# Minibinder design against a Vanilla planifolia protein

The target was the bifunctional inhibitor/plant lipid transfer protein/seed storage helical domain-containing protein of Vanilla planifolia.

Target sequence: MANQRSVEILCVMLVLSLHSNSPPLASAFNCAGMALWLKGCVPYVFGMTPTPSLDCCKGVIGWRNGATSVHERRKGCLCLKALLLAPGIDLHHVAALPAMCHCNIGFPIANSTRCST

Starting binder: MTLEEEIRENREALAAARRERRRTRRAIREIENSPDANSPAGRRELEELRHLYAMLERVVEFYEEILEELEEEAAQ

Modelled complex:
């Protein structure tokens, strides 16, 4: 016979399971996650569109806000430089991206950018 | 952060990048195998996914190179 205690135990276990698994994305800042945040930017940075979409700019802002430590900002900078090596990237569009999205990221997006400082 | 922690963190990131690359490859194949592959919307979506795939290849290579260096350091 199912009773009140069995329902309460199931609810607690569901909450604990959800809580235990809740922040894998929040705790895992990395280049793959950054690429997904910037997925909306693909048409713009590859020259398919003349301006970045709203989704693109939300991703840029989300990345800037999520990179809260010097270590995370350095990792993000190195990741951006690696992404610039993808064939077909429009370097002029990429360089304009922070200004187009009104989002100061603190360094220019270019192959020459030094990420160690 | 210890060298061992740095290796583990980068291995996890590499696994995530490879997983996302596989998901993107599957999405590409699903469109290629559909009637939509020849439509203007399908061709645009394929172009976007192929560019995303190329970006994820750079992410995978980025972590592979970092891990090679870290694992050589750990073996010394």
């Amino acid at each position: 016979m199912a009773n009140q205690r069995s329902v309460e135990i199931l609810c607690v276990m569901l909450v604990l399971s959800l809580h235990s698994n809740s922040p894998p994305l929040a705790s895992a800042f990395n280049c793959a996650g950054m690429a997904l945040w910037l997925k909306g930017c693909v048409p713009y940075v590859f020259g398919m569109t003349p301006t970045p979409s709203l989704d693109c700019c939300k991703g840029v802002i989300g990345w800037r806000n999520g990179a809260t430590s010097v270590h995370e900002r350095r990792k993000g900078c190195l990741c951006l430089k690696a992404l610039l090596l993808a064939p077909g990237i429009d370097l002029h569009h990429v360089a304009a991206l922070p200004a187009m999205c009104h989002c100061n990221i603190g360094f220019p997006i270019a192959n020459s950018t030094r990420c160690s400082t | 952060m210890t060298l061992e922690e740095e290796i583990r963190e980068n291995r996890e990131a590499l696994a995530a990048a490879r997983r996302e690359r596989r998901r993107t490859r599957r999405a590409i194949r699903e469109i290629e195998n559909s009637p939509d592959a020849n439509s203007p919307a399908g061709r645009r979506e394929l172009e976007e996914l192929r560019h995303l795939y190329a970006m994820l290849e750079r992410v995978v290579e980025f972590y592979e190179e970092i891990l090679e260096e870290l694992e050589e350091e750990a073996a010394q």

All structures and binding effects here were predicted by computation, and none was measured.

## Variant 1

R44W, H51I and R58Y changed the binder's second helix, where Arg44 grazed target Met48, His51 lay against Val42 and Phe46, and Arg58 against Leu85 and Ala86. Predicted binding was greatly reduced, and the starting design remained the baseline. The variant could not be placed reliably on the target, leaving the responsible mutation unknown.

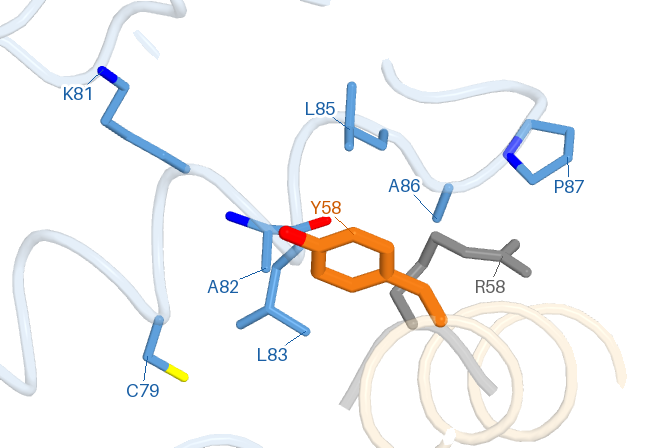
R58Y overlaid on the earlier pose near target Ala82, Leu85 and Ala86, with the old side chain gray, the new one orange and target residues blue. Each close-up shows one of several predicted models, with close polar atoms joined by dashes; some don't hold up in repeat predictions, and the text doesn't count them.

## Variant 2

A13G altered a first-helix contact with target Asn30. On the second helix, L52W replaced a leucine touching Lys39, and V59I a valine touching Cys31 and Ala32. The combination was predicted to be helpful and became the baseline.

Binder Trp52 spread across target Ala35, Leu36, Lys39 and Val42, Ile59 reached Cys31, Ala35 and Leu83, and Gly13 only brushed Ala32. Binder Glu20 also gained a salt bridge to Lys39. The larger hydrophobic side chains probably covered the target helix better, though no mutation was tested alone.

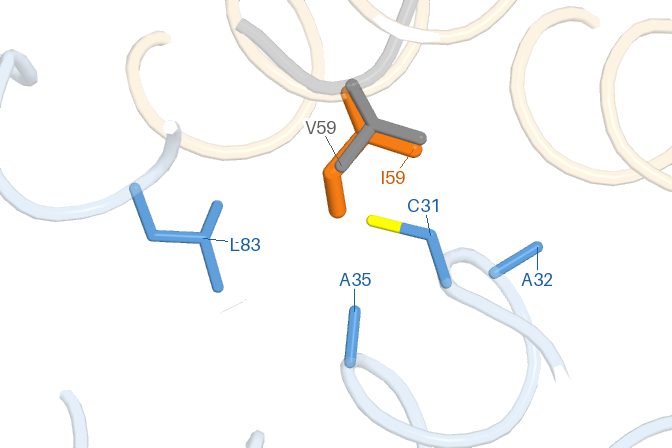
V59I beside target Cys31, Ala32, Ala35 and Leu83.

## Variant 3

E20V replaced the first-helix glutamate that rested on target Leu36 and paired with Lys39. This variant was expected to be a much weaker binder and was dropped. Valine kept the Leu36 contact but could not form the salt bridge. Losing the charge may have mattered, as may valine's poor helix propensity.

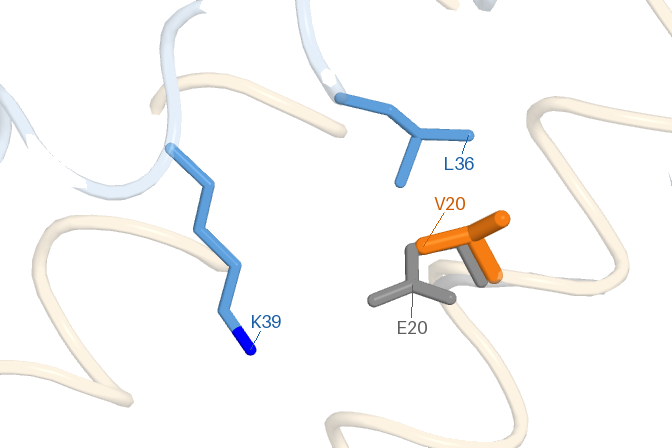
E20V with target Leu36 and Lys39.

## Variant 4

W52Y, M55F and I59V changed the binder's tryptophan over target Ala35, Leu36, Lys39 and Val42, its methionine on Phe46 and Leu83, and its isoleucine on Cys31, Ala35 and Leu83. Predicted binding was essentially unchanged, so the baseline stayed.

Binder Tyr52 lost Ala35 and Leu36, and Val59 withdrew to Cys31 and Ala32, while Phe55 added Val42 and Val45. Gains and losses may have cancelled. The salt bridge from binder Glu20 also disappeared, suggesting it was not essential.

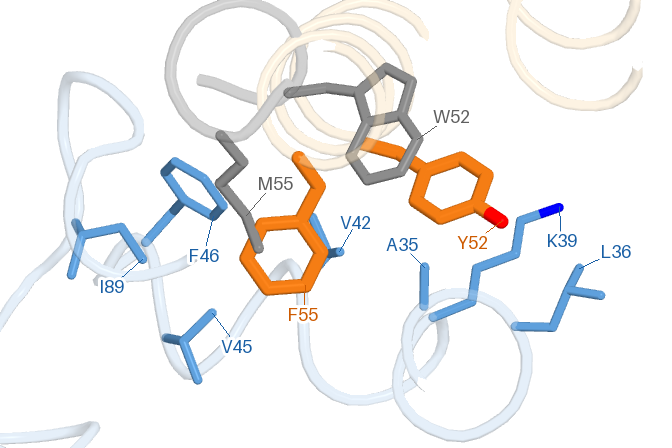
M55F and W52Y near target Leu36, Lys39, Val42 and Phe46.

## Variant 5

E48M, A54W and M55Y were combined. Binder Glu48 had rested on target Pro43 and Met48, Ala54 had skimmed Ala86 and Pro87, and Met55 had met Phe46 and Leu83. The set was predicted to be very harmful and was discarded. No dependable binding arrangement emerged, although crowding by the new aromatic rings was one possible cause.

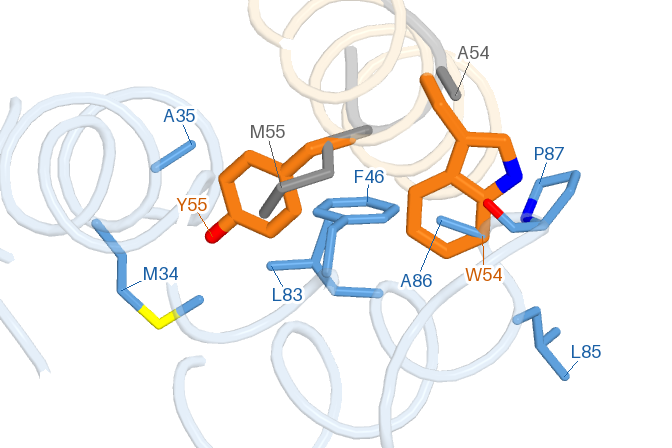
M55Y and A54W overlaid on the earlier pose near target Phe46, Leu83, Ala86 and Pro87.

## Variant 6

A16L enlarged a first-helix residue that just reached target Ala32, and M55L replaced the methionine against Phe46 and Leu83. Predicted binding improved, and both mutations were carried forward.

Binder Leu16 settled on target Ala32 and Leu36, Leu55 kept the methionine's partners, and Ile59 added Ala32. The gain came despite the loss of Glu20's salt bridge. Added hydrophobic contact was the likely reason, but the two mutations' shares were not separated.

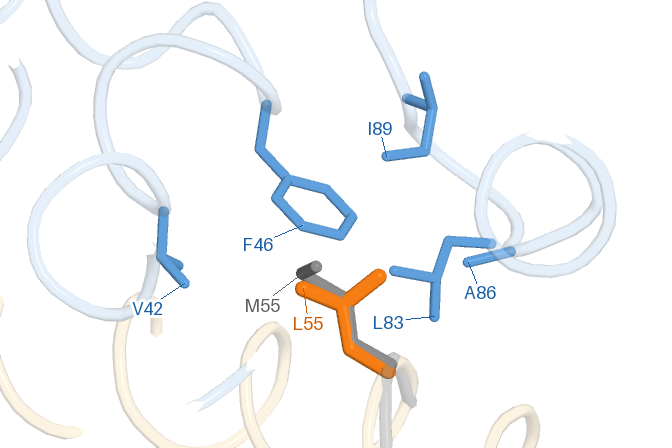
M55L among target Val42, Phe46, Leu83, Ala86 and Ile89.

## Variant 7

E9L removed a first-helix glutamate that formed a salt bridge with target Lys75. The mutation was predicted to be harmless but offered no clear gain and was not kept. Leucine found no lasting partner, so this charge pair seemed to contribute little.

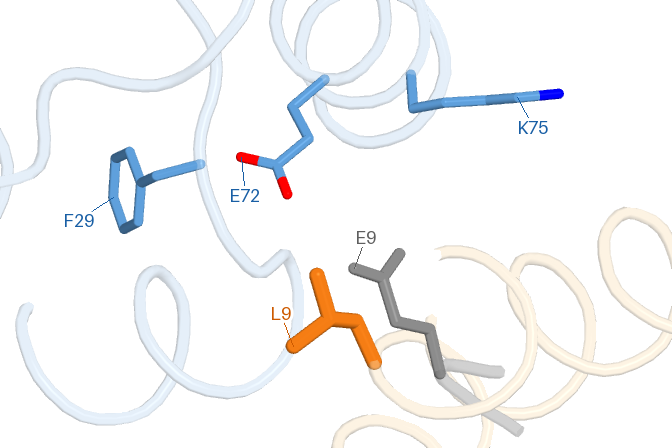
E9L near target Phe29, Glu72 and Lys75.

## Variant 8

E9A, E47Y and F62Y changed the binder's partner for target Lys75, a glutamate against Met48, and a phenylalanine among Cys31, Leu78, Cys79 and Ala82. Predicted binding was reduced, and the baseline stood.

Binder Ala9 only grazed target Ala28 and Tyr47 stayed on Met48, while Tyr62 lost Leu78 and Ala82. A hydroxyl may have fitted poorly in that nonpolar site, though the other mutations could have contributed.

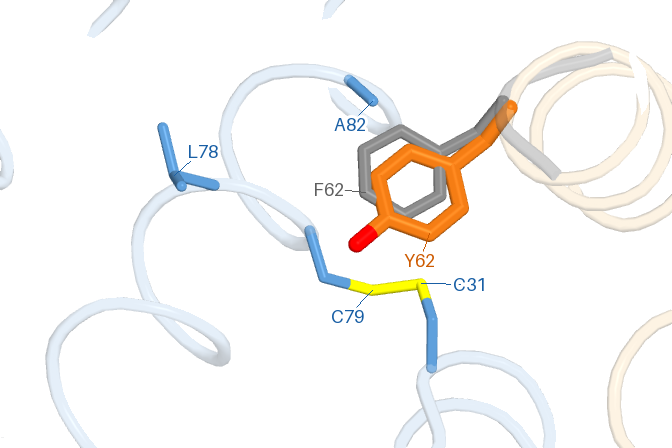
F62Y with target Cys31, Leu78, Cys79 and Ala82.

## Variant 9

E20V and L55F replaced binder residues lying on target Leu36 and on Phe46 and Leu83, respectively. The result was expected to be a weaker binder and was set aside.

Binder Phe55 extended to Val42, Val45, Ala86 and Ile89, but Val20 had no consistent contact. Since E20V had been predicted to hurt on its own, it was the likelier cause. This baseline already lacked the Lys39 salt bridge, so breaking it could not explain the decline.

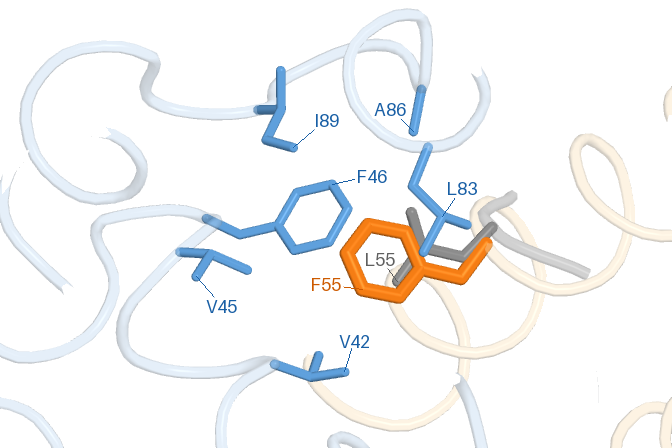
L55F among target Val42, Val45, Phe46, Leu83, Ala86 and Ile89.

## Variant 10

E9L, E20K and I59D changed the binder's contacts with target Lys75, with Leu36, and with Cys31, Ala32 and Leu83, respectively. Predicted binding fell sharply, and the variant was rejected. It had no trustworthy modelled position. Aspartate would be costly to bury in a hydrophobic site, and binder Lys20 might have repelled target Lys39.

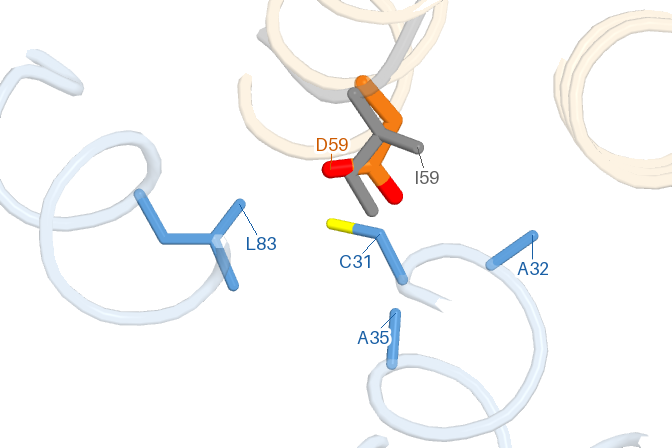
I59D overlaid on the earlier pose beside target Cys31, Ala32, Ala35 and Leu83.

## Variant 11

E20G, E48D and F62H altered binder residues touching target Leu36, the Pro43 and Met48 patch, and the site around Cys31 and Leu78, respectively. Together they were predicted to be strongly harmful, and none was kept. Contacts could not be assigned with confidence. Glycine may have loosened the first helix, and histidine may have been too polar to replace phenylalanine.

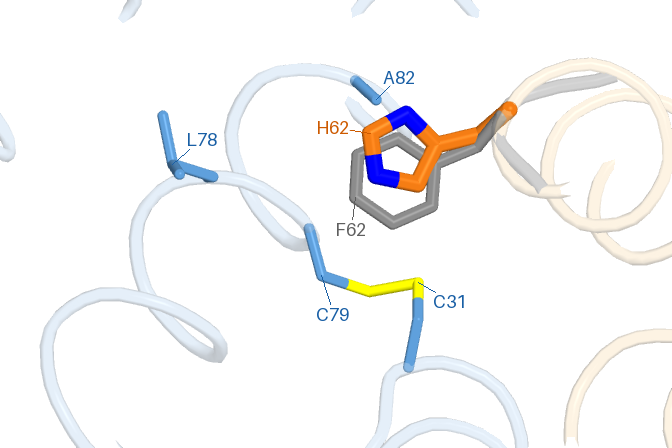
F62H overlaid on the earlier pose with target Cys31, Leu78, Cys79 and Ala82.

## Variant 12

R44K, E47D and E48D each preserved charge. Binder Arg44 had brushed target Met48 and Thr49, Glu47 had rested on Met48, and Glu48 on Pro43 and Met48. Predicted binding was reduced, leaving the baseline in place.

Binder Asp47 still met Met48, but Lys44 had no stable partner and Asp48 only skimmed the surface. Shorter side chains probably lost reach, and aspartate also suits helices less well than glutamate.

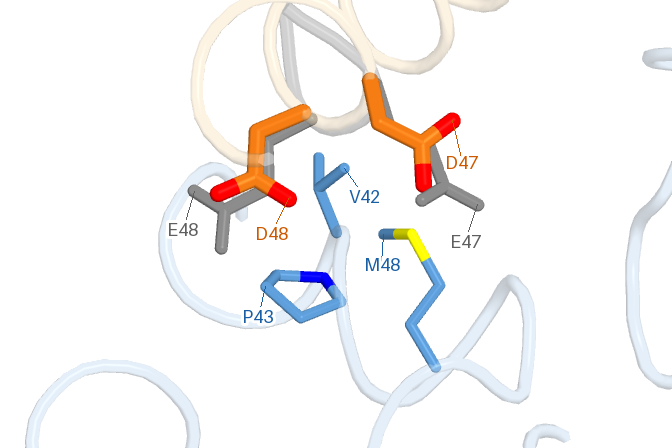
E48D and E47D near target Val42, Pro43 and Met48.

## Variant 13

E48D, W52R and R58F changed the binder's contacts with target Pro43 and Met48, with the helix face from Ala35 to Val42, and with Leu85 and Ala86, respectively. This was expected to be a far weaker binder and was not adopted. Its placement was uncertain. One plausible cause was exchanging tryptophan's broad ring for a positive charge beside target Lys39.

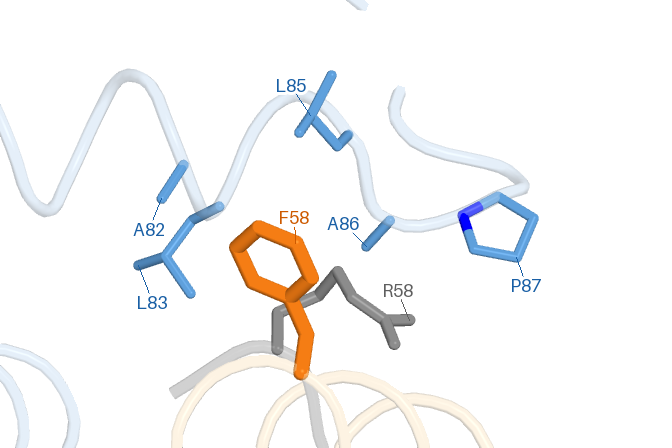
R58F overlaid on the earlier pose near target Ala82, Leu85, Ala86 and Pro87.

## Variant 14

A17I enlarged a first-helix alanine that grazed target Ala32, while L55F replaced the leucine on Phe46 and Leu83. Predicted binding stayed about level, and the baseline was retained.

Binder Ile17 rested on Ala32, Phe55 added Ala35, Glu20 regained its salt bridge, and Arg58 hydrogen-bonded to the Ala82 backbone. However, binder Leu16 lost Ala32, and Glu20 and Trp52 lost Leu36. The extra bulk apparently traded some contacts for others.

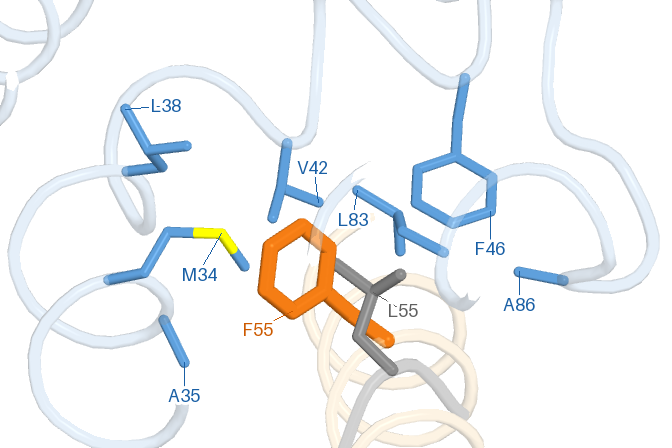
L55F near target Ala35, Val42, Phe46 and Leu83.

## Variant 15

Y63H replaced a second-helix tyrosine that touched target Cys31 and hydrogen-bonded to Asn30 and the backbone of Cys31 and Ala32. The mutation was predicted to be helpful and entered the baseline.

Histidine lay against Asn30 and Cys31 and kept only the hydrogen bond to Ala32, while binder Ile59 regained Ala35. The smaller ring may have allowed a closer fit that outweighed the lost hydrogen bonds.

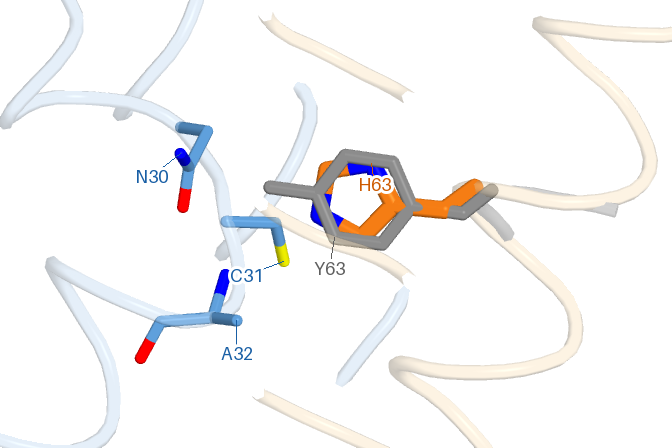
Y63H with target Asn30, Cys31 and Ala32.

## Variant 16

E47R reversed the charge of a binder residue against target Met48. Predicted binding was effectively unchanged, and the mutation was not kept. Arginine held the same contact, suggesting that the side chain's carbon stem mattered more than its charge.

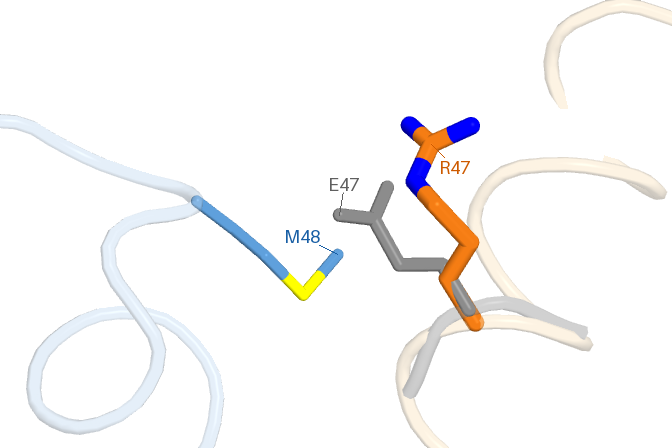
E47R beside target Met48.

## Final design and the target's preferences

The best design was variant 15, carrying A13G, A16L, L52W, M55L, V59I and Y63H. It was expected to be a much stronger binder than the starting design, with a confidently modelled interface.

Final binder: MTLEEEIRENREGLALARRERRRTRRAIREIENSPDANSPAGRRELEELRHWYALLERIVEFHEEILEELEEEAAQ

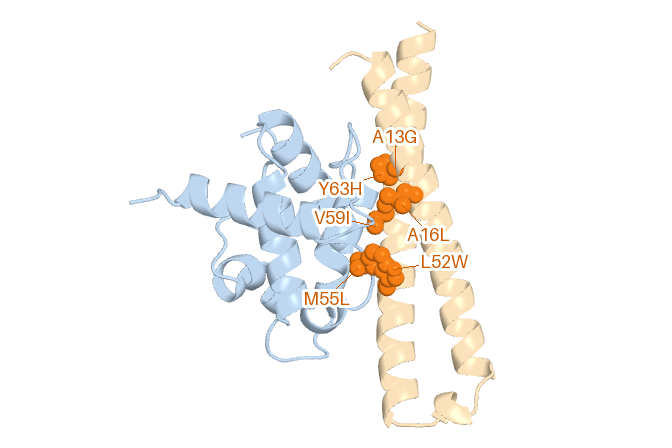
The final complex, with the target pale blue, the binder pale orange and side chains changed from the start shown as orange spheres.

The predictions favored a hydrophobic core on the binder's second helix: Trp52 across target Ala35, Leu36, Lys39 and Val42; Leu55 on Phe46 and Leu83; Ile59 on Cys31, Ala32, Ala35 and Leu83; and Phe62 on Cys31, Leu78, Cys79 and Ala82. Binder Leu16 extended this surface from the first helix. Phenylalanine at binder position 55 appeared tolerable but brought no clear gain.

Around the core, they favored a compact histidine at binder position 63, beside the target's Ala32 backbone, and glutamate at positions 20 and 48. Position 47 accepted either charge, and the salt bridge at position 9 was dispensable.

Valine at binder position 20 was the clearest thing to avoid. Evidence from combined mutations also argued against charge at 52 or 59, polar rings at 62, aspartate at 48, aromatics in place of Arg58, and bulky rings at 54 and 55 together.